# Nanobody against a PTS lactose/cellobiose transporter subunit IIA: what each mutation does at the interface

Target, PTS lactose/cellobiose transporter subunit IIA from an unclassified Faecalibacterium (possibly one domain of it): MTEEMESILCELISAAGAARSSYIGAIQAAKTGQGDPAALMAEGDKYFEQAHDFHHDLLTKEGEGESQPVTLFAVHVEDQMMCAETFRILAQEFIDLYQSRDKK

Starting nanobody: QVQLVETGGGLVQAGGSLRLSCATSGFIEDTLMSGWYRQAPGKERELVASISFSGITNYADSVKGRFTISRDNAKNTISLEMNSLKPDDTAVYYCNITDWWGNGLDNWGQGTQVTVSS

The predicted pose of the binder on its target:
């Protein structure tokens, strides 16, 4: 794994983790009624876009024939990107659920 | 949450040097990445320098060649050596660590003030 690849992967997982943390925070704000779920979703989206940009850099390099051996670290980073995407979707569903309960 | 304590800030004249140190309650050798960030009044916090689990370093363009990040796993510390300081380097400096799941950017210490006079 090249130093450039490791740097991209480190930035990717850091952004993905920050996005996940913001999305979980949005769920908690909707659950407790304390804080701003929409603002936390927007913050998560900011980090998710950064993660997406780093991920796009990796895919572009593969498309140019700069393939690298699959490492456990690279697989772990891809898993964290998927986790962030999953929490993005689920966090919005939980917010909608909690808000529908309040309208009853 | 990991406790982060930054020290070593102060007032220094342009061209001077400072060495910042970060103590953490978590084990640095168990982290994905460690870094130093800074925030000037009215600006967003920005990454200044980072060091990965394998020792790969990255620097913001504005500090390349002047700042050096290092870590000491035995002392459980992260350091930032700042040379050739400029008034534009004036900010509160924060250290941060990121774990292997990417957690960390929601957890900050008090920071240490660096003020560079002309």
């Amino acid at each position: 794994m090249t130093e450039e690849m490791e740097s991209i992967l480190c930035e990717l997982i850091s952004a993905a983790g920050a996005a996940r943390s913001s999305y979980i925070g949005a769920i908690q704000a909707a659950k407790t009624g304390q804080g701003d779920p929409a603002a936390l979703m927007a913050e998560g989206d900011k980090y998710f876009e950064q993660a997406h940009d780093f991920h796009h850099d990796l895919l572009t390099k593969e498309g140019e024939g700069e393939s690298q051996p699959v490492t456990l670290f690279a697989v772990h980073v891809e898993d964290q990107m998927m986790c962030a995407e999953t929490f993005r979707i689920l966090a919005q569903e939980f917010i909608d659920l909690y808000q529908s309960r309040d309208k009853k | 949450q990991v406790q982060l304590v930054e020290t070593g800030g102060g007032l220094v004249q342009a061209g001077g040097s400072l060495r910042l140190s970060c103590a953490t309650s978590g084990f640095i050798e168990d982290t994905l990445m460690s870094g130093w960030y800074r925030q000037a009044p009215g600006k967003e916090r920005e990454l200044v320098a980072s060091i990965s689990f394998s020792g790969i370093t990255n620097y913001a363009d504005s500090v390349k060649g002047r700042f050096t990040i290092s870590r000491d796993n035995a002392k459980n510390t992260i350091s930032l050596e700042m040379n050739s300081l400029k008034p534009d380097d004036t900010a509160v400096y924060y250290c941060n660590i990121t774990d292997w799941w990417g957690n960390g950017l929601d957890n900050w210490g008090q920071g240490t003030q660096v003020t560079v006079s002309s």

Residues are numbered sequentially along each chain, so the nanobody numbers are not from an antibody scheme. The structures and outcomes below are all computed; nothing here has been tested at the bench.

The site is a mostly helical face of the target. Its greasy part includes Cys10, Ile13 and Phe73, with Ala18 further along. Around this sit acids (Glu3, Glu6, Glu11, Glu43), bases (Arg20, Lys46) and small polar residues (Ser7, Ser14, Ser21, Ser22).

In the starting model, binder Leu32 in CDR1 and Phe53 in CDR2 cover the greasy part. Binder Ser52 and Ser54 hydrogen-bond to target Glu6, and Asn58 to target Ser7. In CDR3, Trp100 lies against target Phe73, Asn103 hydrogen-bonds to target Arg20, Leu105 touches target Ala18, and Asp106 hydrogen-bonds to target Ser21. Framework Glu44 forms a salt bridge with target Lys46.

Each candidate below is compared with the baseline, meaning the best design so far.

## 1. Ser52Lys with Asn58Glu

Record for Ser52Lys plus Asn58Glu: the predicted outcome is no real change in affinity. The baseline remains the starting design.

Both positions are in CDR2. Ser52 hydrogen-bonds to target Glu6; Lys52 gives that up and rests against target Ser7 and Cys10 instead. Glu58 keeps Asn58's hydrogen bond to target Ser7, but brings a negative charge near target Glu11. A plausible reading is that the new contacts and the losses roughly cancel, though the pair can't tell us what either mutation does alone.

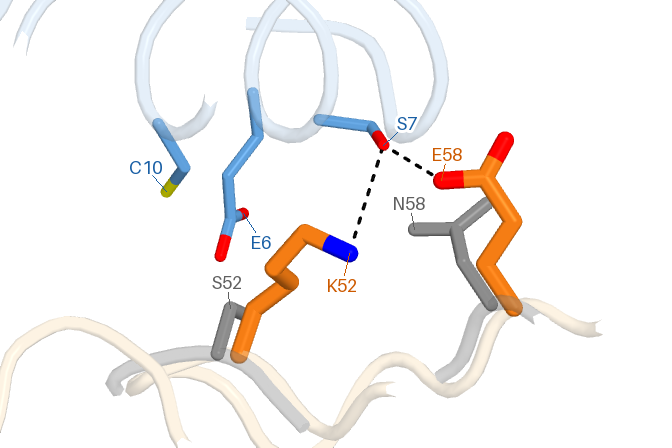
Close-up of Ser52Lys and Asn58Glu near target Glu6, Ser7 and Cys10, with the old side chains gray, the new ones orange and the target's residues blue. Only one of the repeated predictions is pictured each time, with dashes for its possible hydrogen bonds; the text counts only contacts that most of the models share.

## 2. Asp106Asn

Asp106Asn gets an "up" flag for predicted affinity, and it becomes the new baseline.

Position 106 is in CDR3. Asp106 has one hydrogen bond, to target Ser21. Asn106 trades it for hydrogen bonds to target Ser22, Glu43 and the backbone of Ala18, and also touches Ala18. Nearby, binder Asn103 picks up target Ser21, while Leu105 shifts from target Ala18 to Ser14 and makes a backbone hydrogen bond to Tyr47. The likely reason is charge: a neutral amide can sit beside target Glu43, where an aspartate would be repelled.

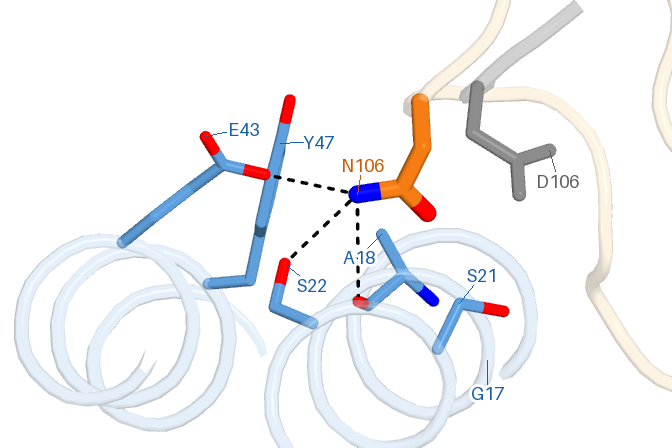
Close-up of Asp106Asn with target Gly17, Ala18, Ser21, Ser22, Glu43 and Tyr47.

## 3. Ser54Tyr with Gly102Asp

Ser54Tyr and Gly102Asp together are predicted to make the binder far less sticky toward the target. The baseline keeps Ser54 and Gly102.

In the baseline, CDR2 Ser54 hydrogen-bonds to target Glu6. CDR3 Gly102 makes only marginal contact with target Ile13, Ser14, Gly17 and Ala18. Neither new side chain is placed reliably in the model, so there are no new contacts to interpret. Both replacements are much larger than what they replace, and crowding is a reasonable suspicion, but this candidate doesn't show which one does the damage.

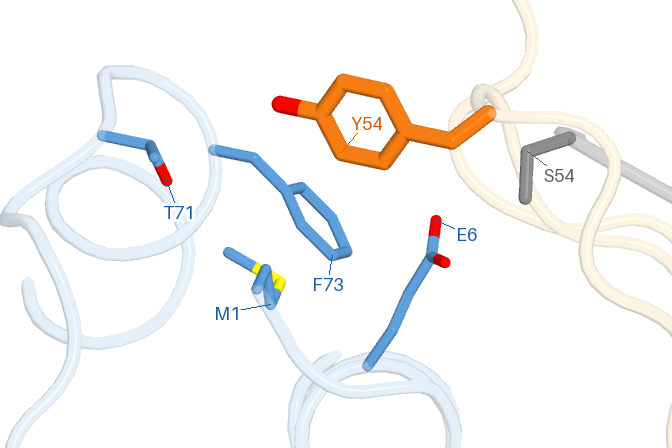
Close-up of Ser54Tyr with target Met1, Glu6, Thr71 and Phe73.

## 4. Leu105His

The effect of Leu105His on binding is predicted to be detrimental, so the baseline stays put.

Leu105, in CDR3, lies against target Ser14 and Tyr47 and makes a backbone hydrogen bond to Tyr47. His105 loses all of that and touches target Ala18 instead. The neighbors suffer too: Asn103 loses its hydrogen bond to target Ser21, and Asn106 loses those to Ser22 and Glu43. Histidine is more polar than leucine, which probably suits this packing spot less well.

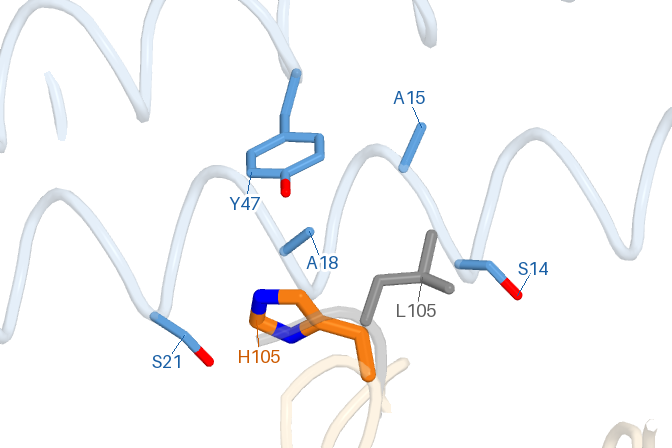
Close-up of Leu105His with target Ser14, Ala15, Ala18, Ser21 and Tyr47.

## 5. Phe53Tyr with Ile56Val

With Phe53Tyr and Ile56Val, the binder likely ranks above the baseline. Both mutations are carried forward.

These are conservative swaps in CDR2. Tyr53 covers the same target residues as Phe53 did: Glu6, Cys10 and Phe73. Val56 likewise stays against target Glu3 and Glu6, as Ile56 did. The listed contacts therefore don't explain the gain, and the pair leaves open which mutation provides it.

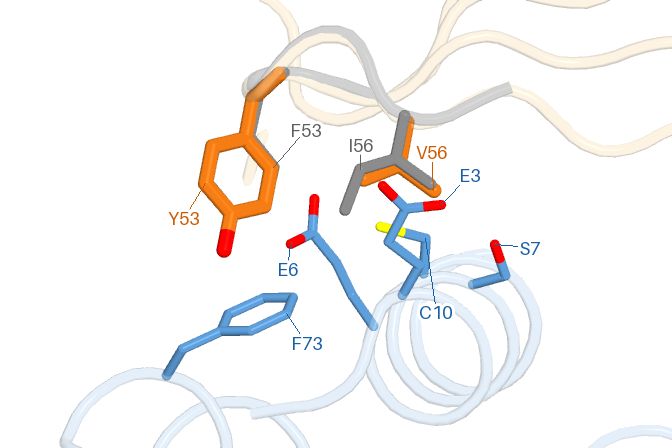
Close-up of Phe53Tyr and Ile56Val with target Glu3, Glu6, Ser7, Cys10 and Phe73.

## 6. Asn103Gln with Asn106Asp

Against the target, the Asn103Gln/Asn106Asp variant is predicted to perform far worse than the baseline, which is unchanged.

Both residues are in CDR3. Gln103 swaps Asn103's hydrogen bond to target Arg20 for one to target Ser21. Asp106 loses the whole Asn106 network with target Ala18, Ser22 and Glu43, keeping just a faint contact with Ser21. Elsewhere, binder Met33 comes away from target Cys10, and Thr98 and Leu105 lose contacts with target Ser14. Putting a negative charge back near target Glu43 probably contributes, in line with candidate 2, but the share due to Gln103 is unknown.

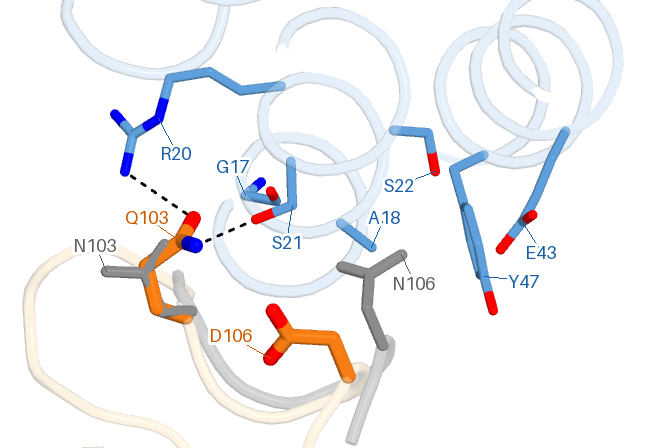
Close-up of Asn103Gln and Asn106Asp with target Gly17, Ala18, Arg20, Ser21, Ser22, Glu43 and Tyr47.

## 7. Gly102Thr with Asn106His

Record for Gly102Thr plus Asn106His: the predicted outcome is a large loss of affinity. The baseline is retained.

Asn106 starts with its hydrogen bonds to target Ser22, Glu43 and the Ala18 backbone, while Gly102 only grazes the target. The model can't settle on a position for either Thr102 or His106, so what replaces those contacts is unclear. Both new side chains are bulkier, which may be hard to fit here, but the two effects can't be separated.

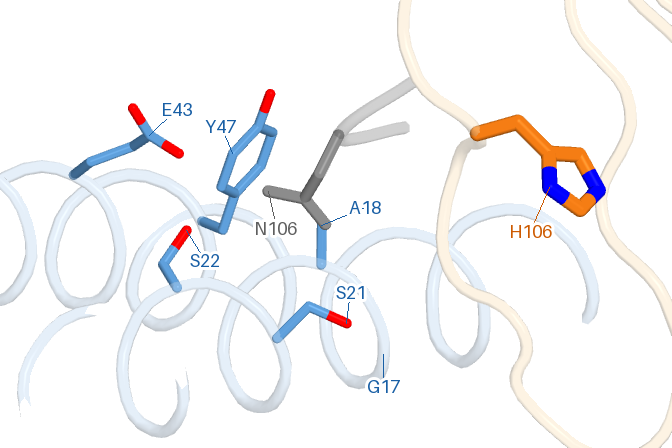
Close-up of Asn106His, with the variant laid onto the earlier design's pose, and target Gly17, Ala18, Ser21, Ser22, Glu43 and Tyr47.

## 8. Leu32Tyr

Leu32Tyr gets a "down" flag for predicted affinity, and the drop is large. The baseline keeps leucine.

Leu32 is the CDR1 residue set against target Cys10, Ile13 and Phe73. Tyr32 still reaches Ile13 and Phe73 and adds His76, but loses Cys10. Binder Trp100 also loses its contact with target Phe73. The bigger aromatic ring may be crowding a spot that leucine fits well.

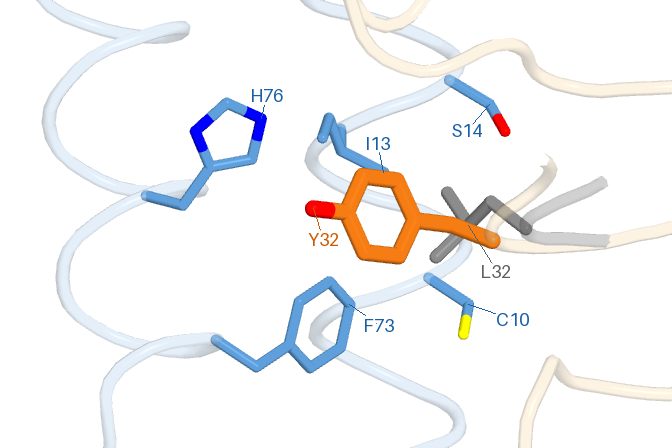
Close-up of Leu32Tyr with target Cys10, Ile13, Ser14, Phe73 and His76.

## 9. Leu32Pro with Ser52His

Leu32Pro and Ser52His together are predicted to make the binder less sticky toward the target. The baseline doesn't move.

Pro32 touches only target Phe73, losing Cys10 and Ile13. His52 gives up the hydrogen bond to target Glu6 for one to Ser7, plus contact with Ser7 and Cys10. Binder Met33 gains target Glu11, while Asn106 loses its hydrogen bond to the Ala18 backbone. The reduced greasy contact at position 32 is a likely factor, though His52 may contribute.

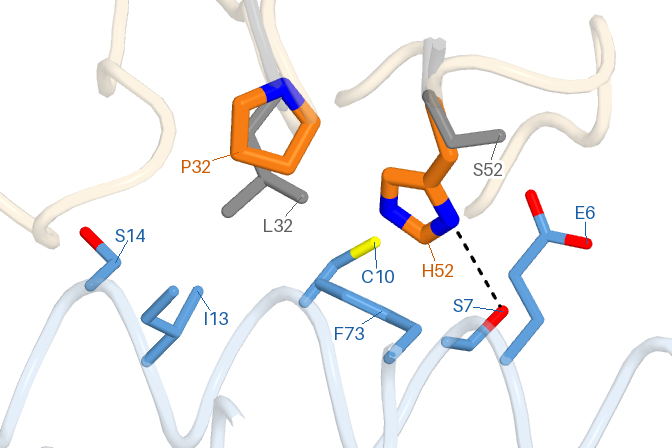
Close-up of Leu32Pro and Ser52His with target Glu6, Ser7, Cys10, Ile13, Ser14 and Phe73.

## 10. Val56Ala

The effect of Val56Ala on binding is predicted to be neutral, so Val56 stays in the baseline.

This CDR2 side chain sits against target Glu3 and Glu6. The smaller Ala56 keeps Glu3 and loses Glu6, while neighboring Tyr53 gains a hydrogen bond to Glu6. That gain may offset the lost packing.

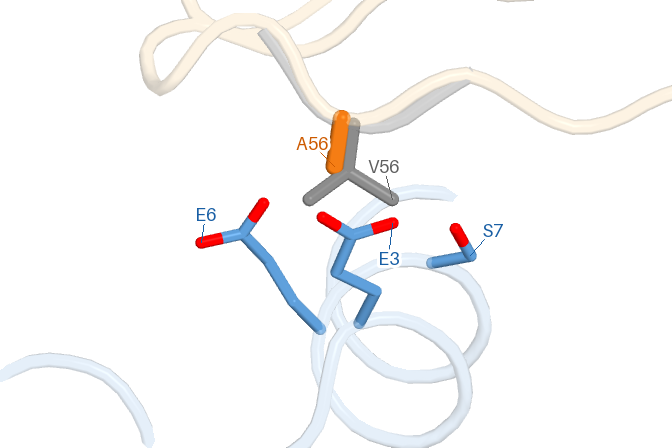
Close-up of Val56Ala with target Glu3, Glu6 and Ser7.

## 11. Leu32Met with Ser54Asp

With Leu32Met and Ser54Asp, the binder likely ranks alongside the baseline, which is left as it was.

Met32 keeps all three of Leu32's contacts: target Cys10, Ile13 and Phe73. That makes sense for another nonpolar side chain of similar size. Asp54 replaces a hydrogen bond to target Glu6 with a like charge close by, and binder Tyr53 loses Cys10. Those changes look unfavorable, and the contacts don't show what makes up for them.

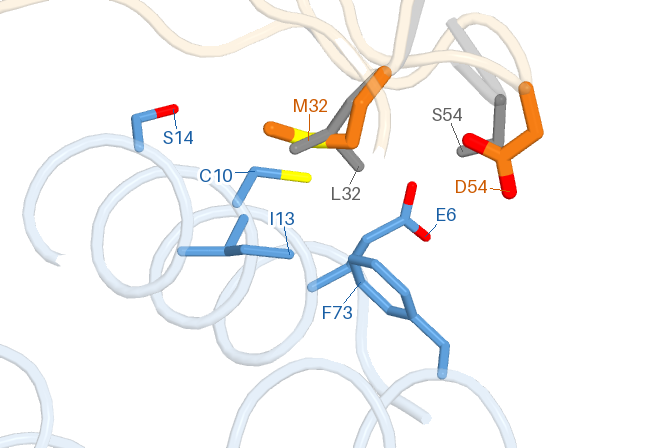
Close-up of Leu32Met and Ser54Asp with target Glu6, Cys10, Ile13, Ser14 and Phe73.

## 12. Ser52Thr with Thr98Val

Against the target, the Ser52Thr/Thr98Val variant is predicted to perform better than the baseline. It becomes the new one.

In CDR2, Thr52 keeps Ser52's hydrogen bond to target Glu6 and adds contact with Cys10. In CDR3, Val98 loses Thr98's hydrogen bond to target Ser14 but still rests against that residue. Binder Val56 loses its contact with Glu6. Threonine's extra methyl group beside Cys10 is a plausible source of the gain, but Val98 can't be ruled in or out.

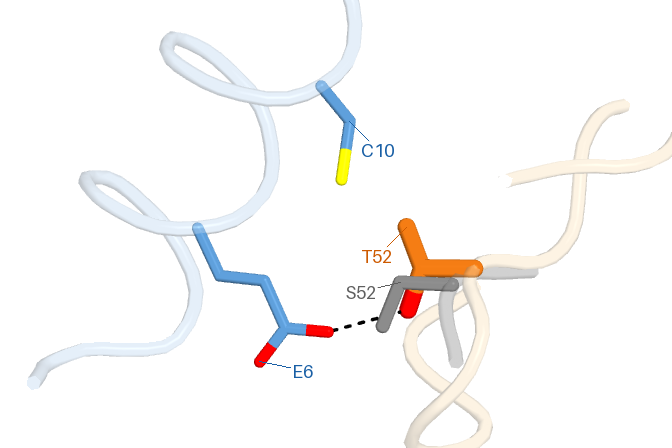
Close-up of Ser52Thr with target Glu6 and Cys10.

## 13. Gly102Ser

Record for Gly102Ser: the predicted outcome is a large loss of affinity. Glycine stays in the baseline.

Oddly, Ser102 gains contacts: it touches target Ile13 and hydrogen-bonds to Arg20 and Gln80. Thr52, Tyr53 and Trp100 pick up some as well. In exchange, binder Leu32 loses target Cys10, and Asn106 loses its contact with Ala18 and its hydrogen bond to Glu43. The tally alone doesn't explain so large a drop; perhaps even a small side chain disturbs the loop here.

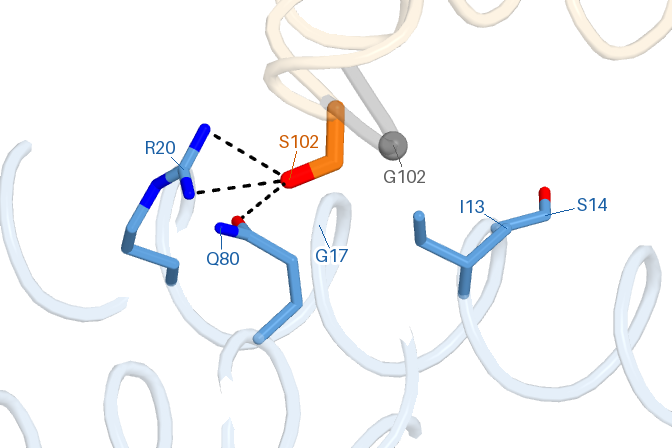
Close-up of Gly102Ser with target Ile13, Ser14, Gly17, Arg20 and Gln80.

## 14. Tyr53Val

Tyr53Val gets a "down" flag for predicted affinity, and the baseline keeps tyrosine.

Tyr53 covers target Glu6, Cys10 and Phe73. Val53 holds on to none of them. The simplest inference is that valine is too small to replace the aromatic ring.

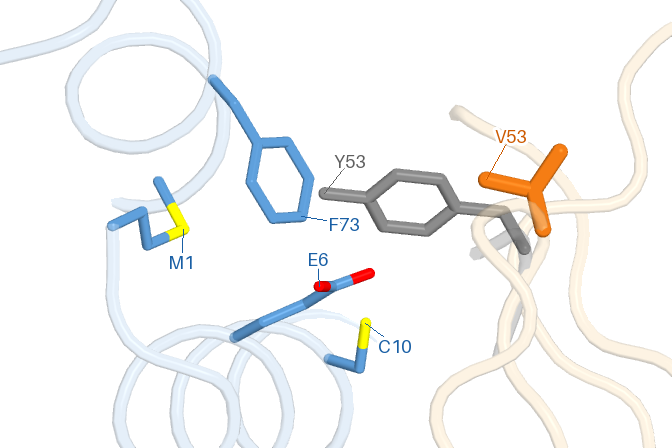
Close-up of Tyr53Val with target Met1, Glu6, Cys10 and Phe73.

## 15. Asn103Asp

Asn103Asp is predicted to leave the binder no more or less sticky toward the target. The baseline retains Asn103.

Asn103 hydrogen-bonds to target Arg20. Asp103 turns that into a salt bridge and adds a hydrogen bond to Ser21. The opposite charge suits Arg20, yet no net gain is predicted, and the contacts don't say why.

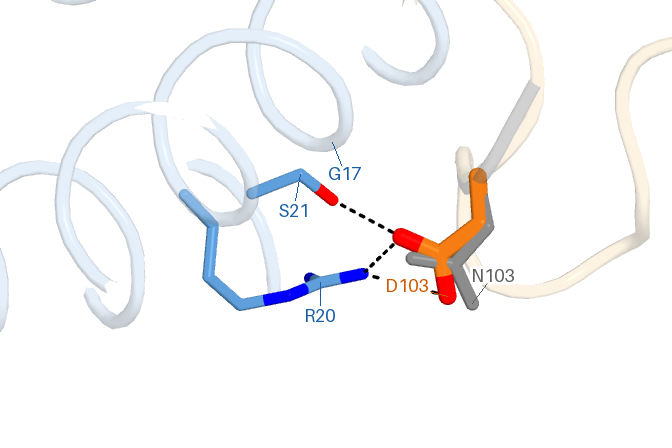
Close-up of Asn103Asp with target Gly17, Arg20 and Ser21.

## 16. Ser50Asp with Thr52Gly

The effect of Ser50Asp and Thr52Gly on binding is predicted to be strongly detrimental. The baseline stands.

Asp50 puts a negative charge near target Glu11, where Ser50 makes only slight contact. Gly52 loses both the hydrogen bond to target Glu6 and the contact with Cys10, and binder Leu32 comes away from Ile13. Charge repulsion and the missing side chain could both contribute.

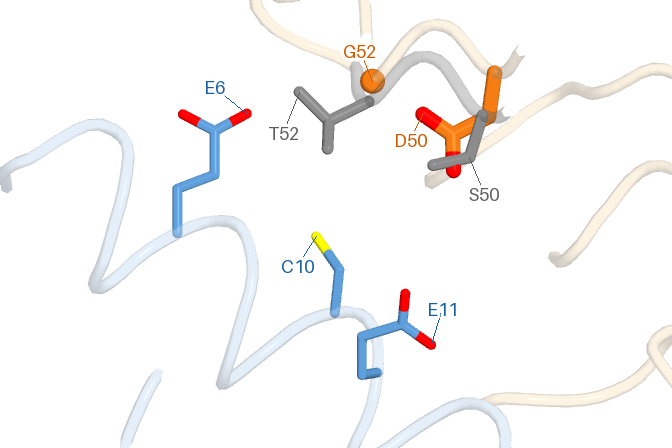
Close-up of Ser50Asp and Thr52Gly with target Glu6, Cys10 and Glu11.

## The final design

The best design is the one from candidate 12, carrying Ser52Thr, Phe53Tyr, Ile56Val, Thr98Val and Asp106Asn. It is predicted to bind far better than the start, with moderate confidence in the modelled interface.

Final nanobody: QVQLVETGGGLVQAGGSLRLSCATSGFIEDTLMSGWYRQAPGKERELVASITYSGVTNYADSVKGRFTISRDNAKNTISLEMNSLKPDDTAVYYCNIVDWWGNGLNNWGQGTQVTVSS

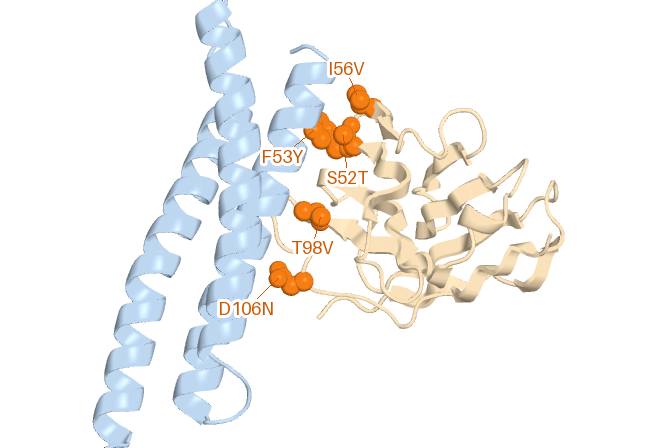
The whole final complex, target pale blue and binder pale orange, with the side chains that differ from the start shown as orange spheres.

## What this target wants from a binder

The predictions favor a compact, flexible or unbranched nonpolar side chain at binder position 32, against target Cys10, Ile13 and Phe73. Leucine works and methionine looks tolerated, while tyrosine is costly and proline comes with a loss. Position 53 wants an aromatic ring over Glu6, Cys10 and Phe73, not valine. Whether tyrosine beats phenylalanine there is unresolved.

At position 52, threonine looks best, combining a hydrogen bond to Glu6 with contact to Cys10, though it was only tried in pairs. Position 56 needs just a small nonpolar residue. At 105, leucine is favored over histidine.

Position 106 is the clearest polar lesson: asparagine, not aspartate, beside Glu43. At 103, asparagine and aspartate both suit Arg20. Keep glycine at 102, since all three replacements coincide with large predicted losses, and serine does so alone.

Finally, be wary of adding negative charge near Glu11 or Glu43, and of bulk at position 54. The acid at 54 is tolerated alongside Leu32Met, so charge near Glu6 is a caution rather than a rule.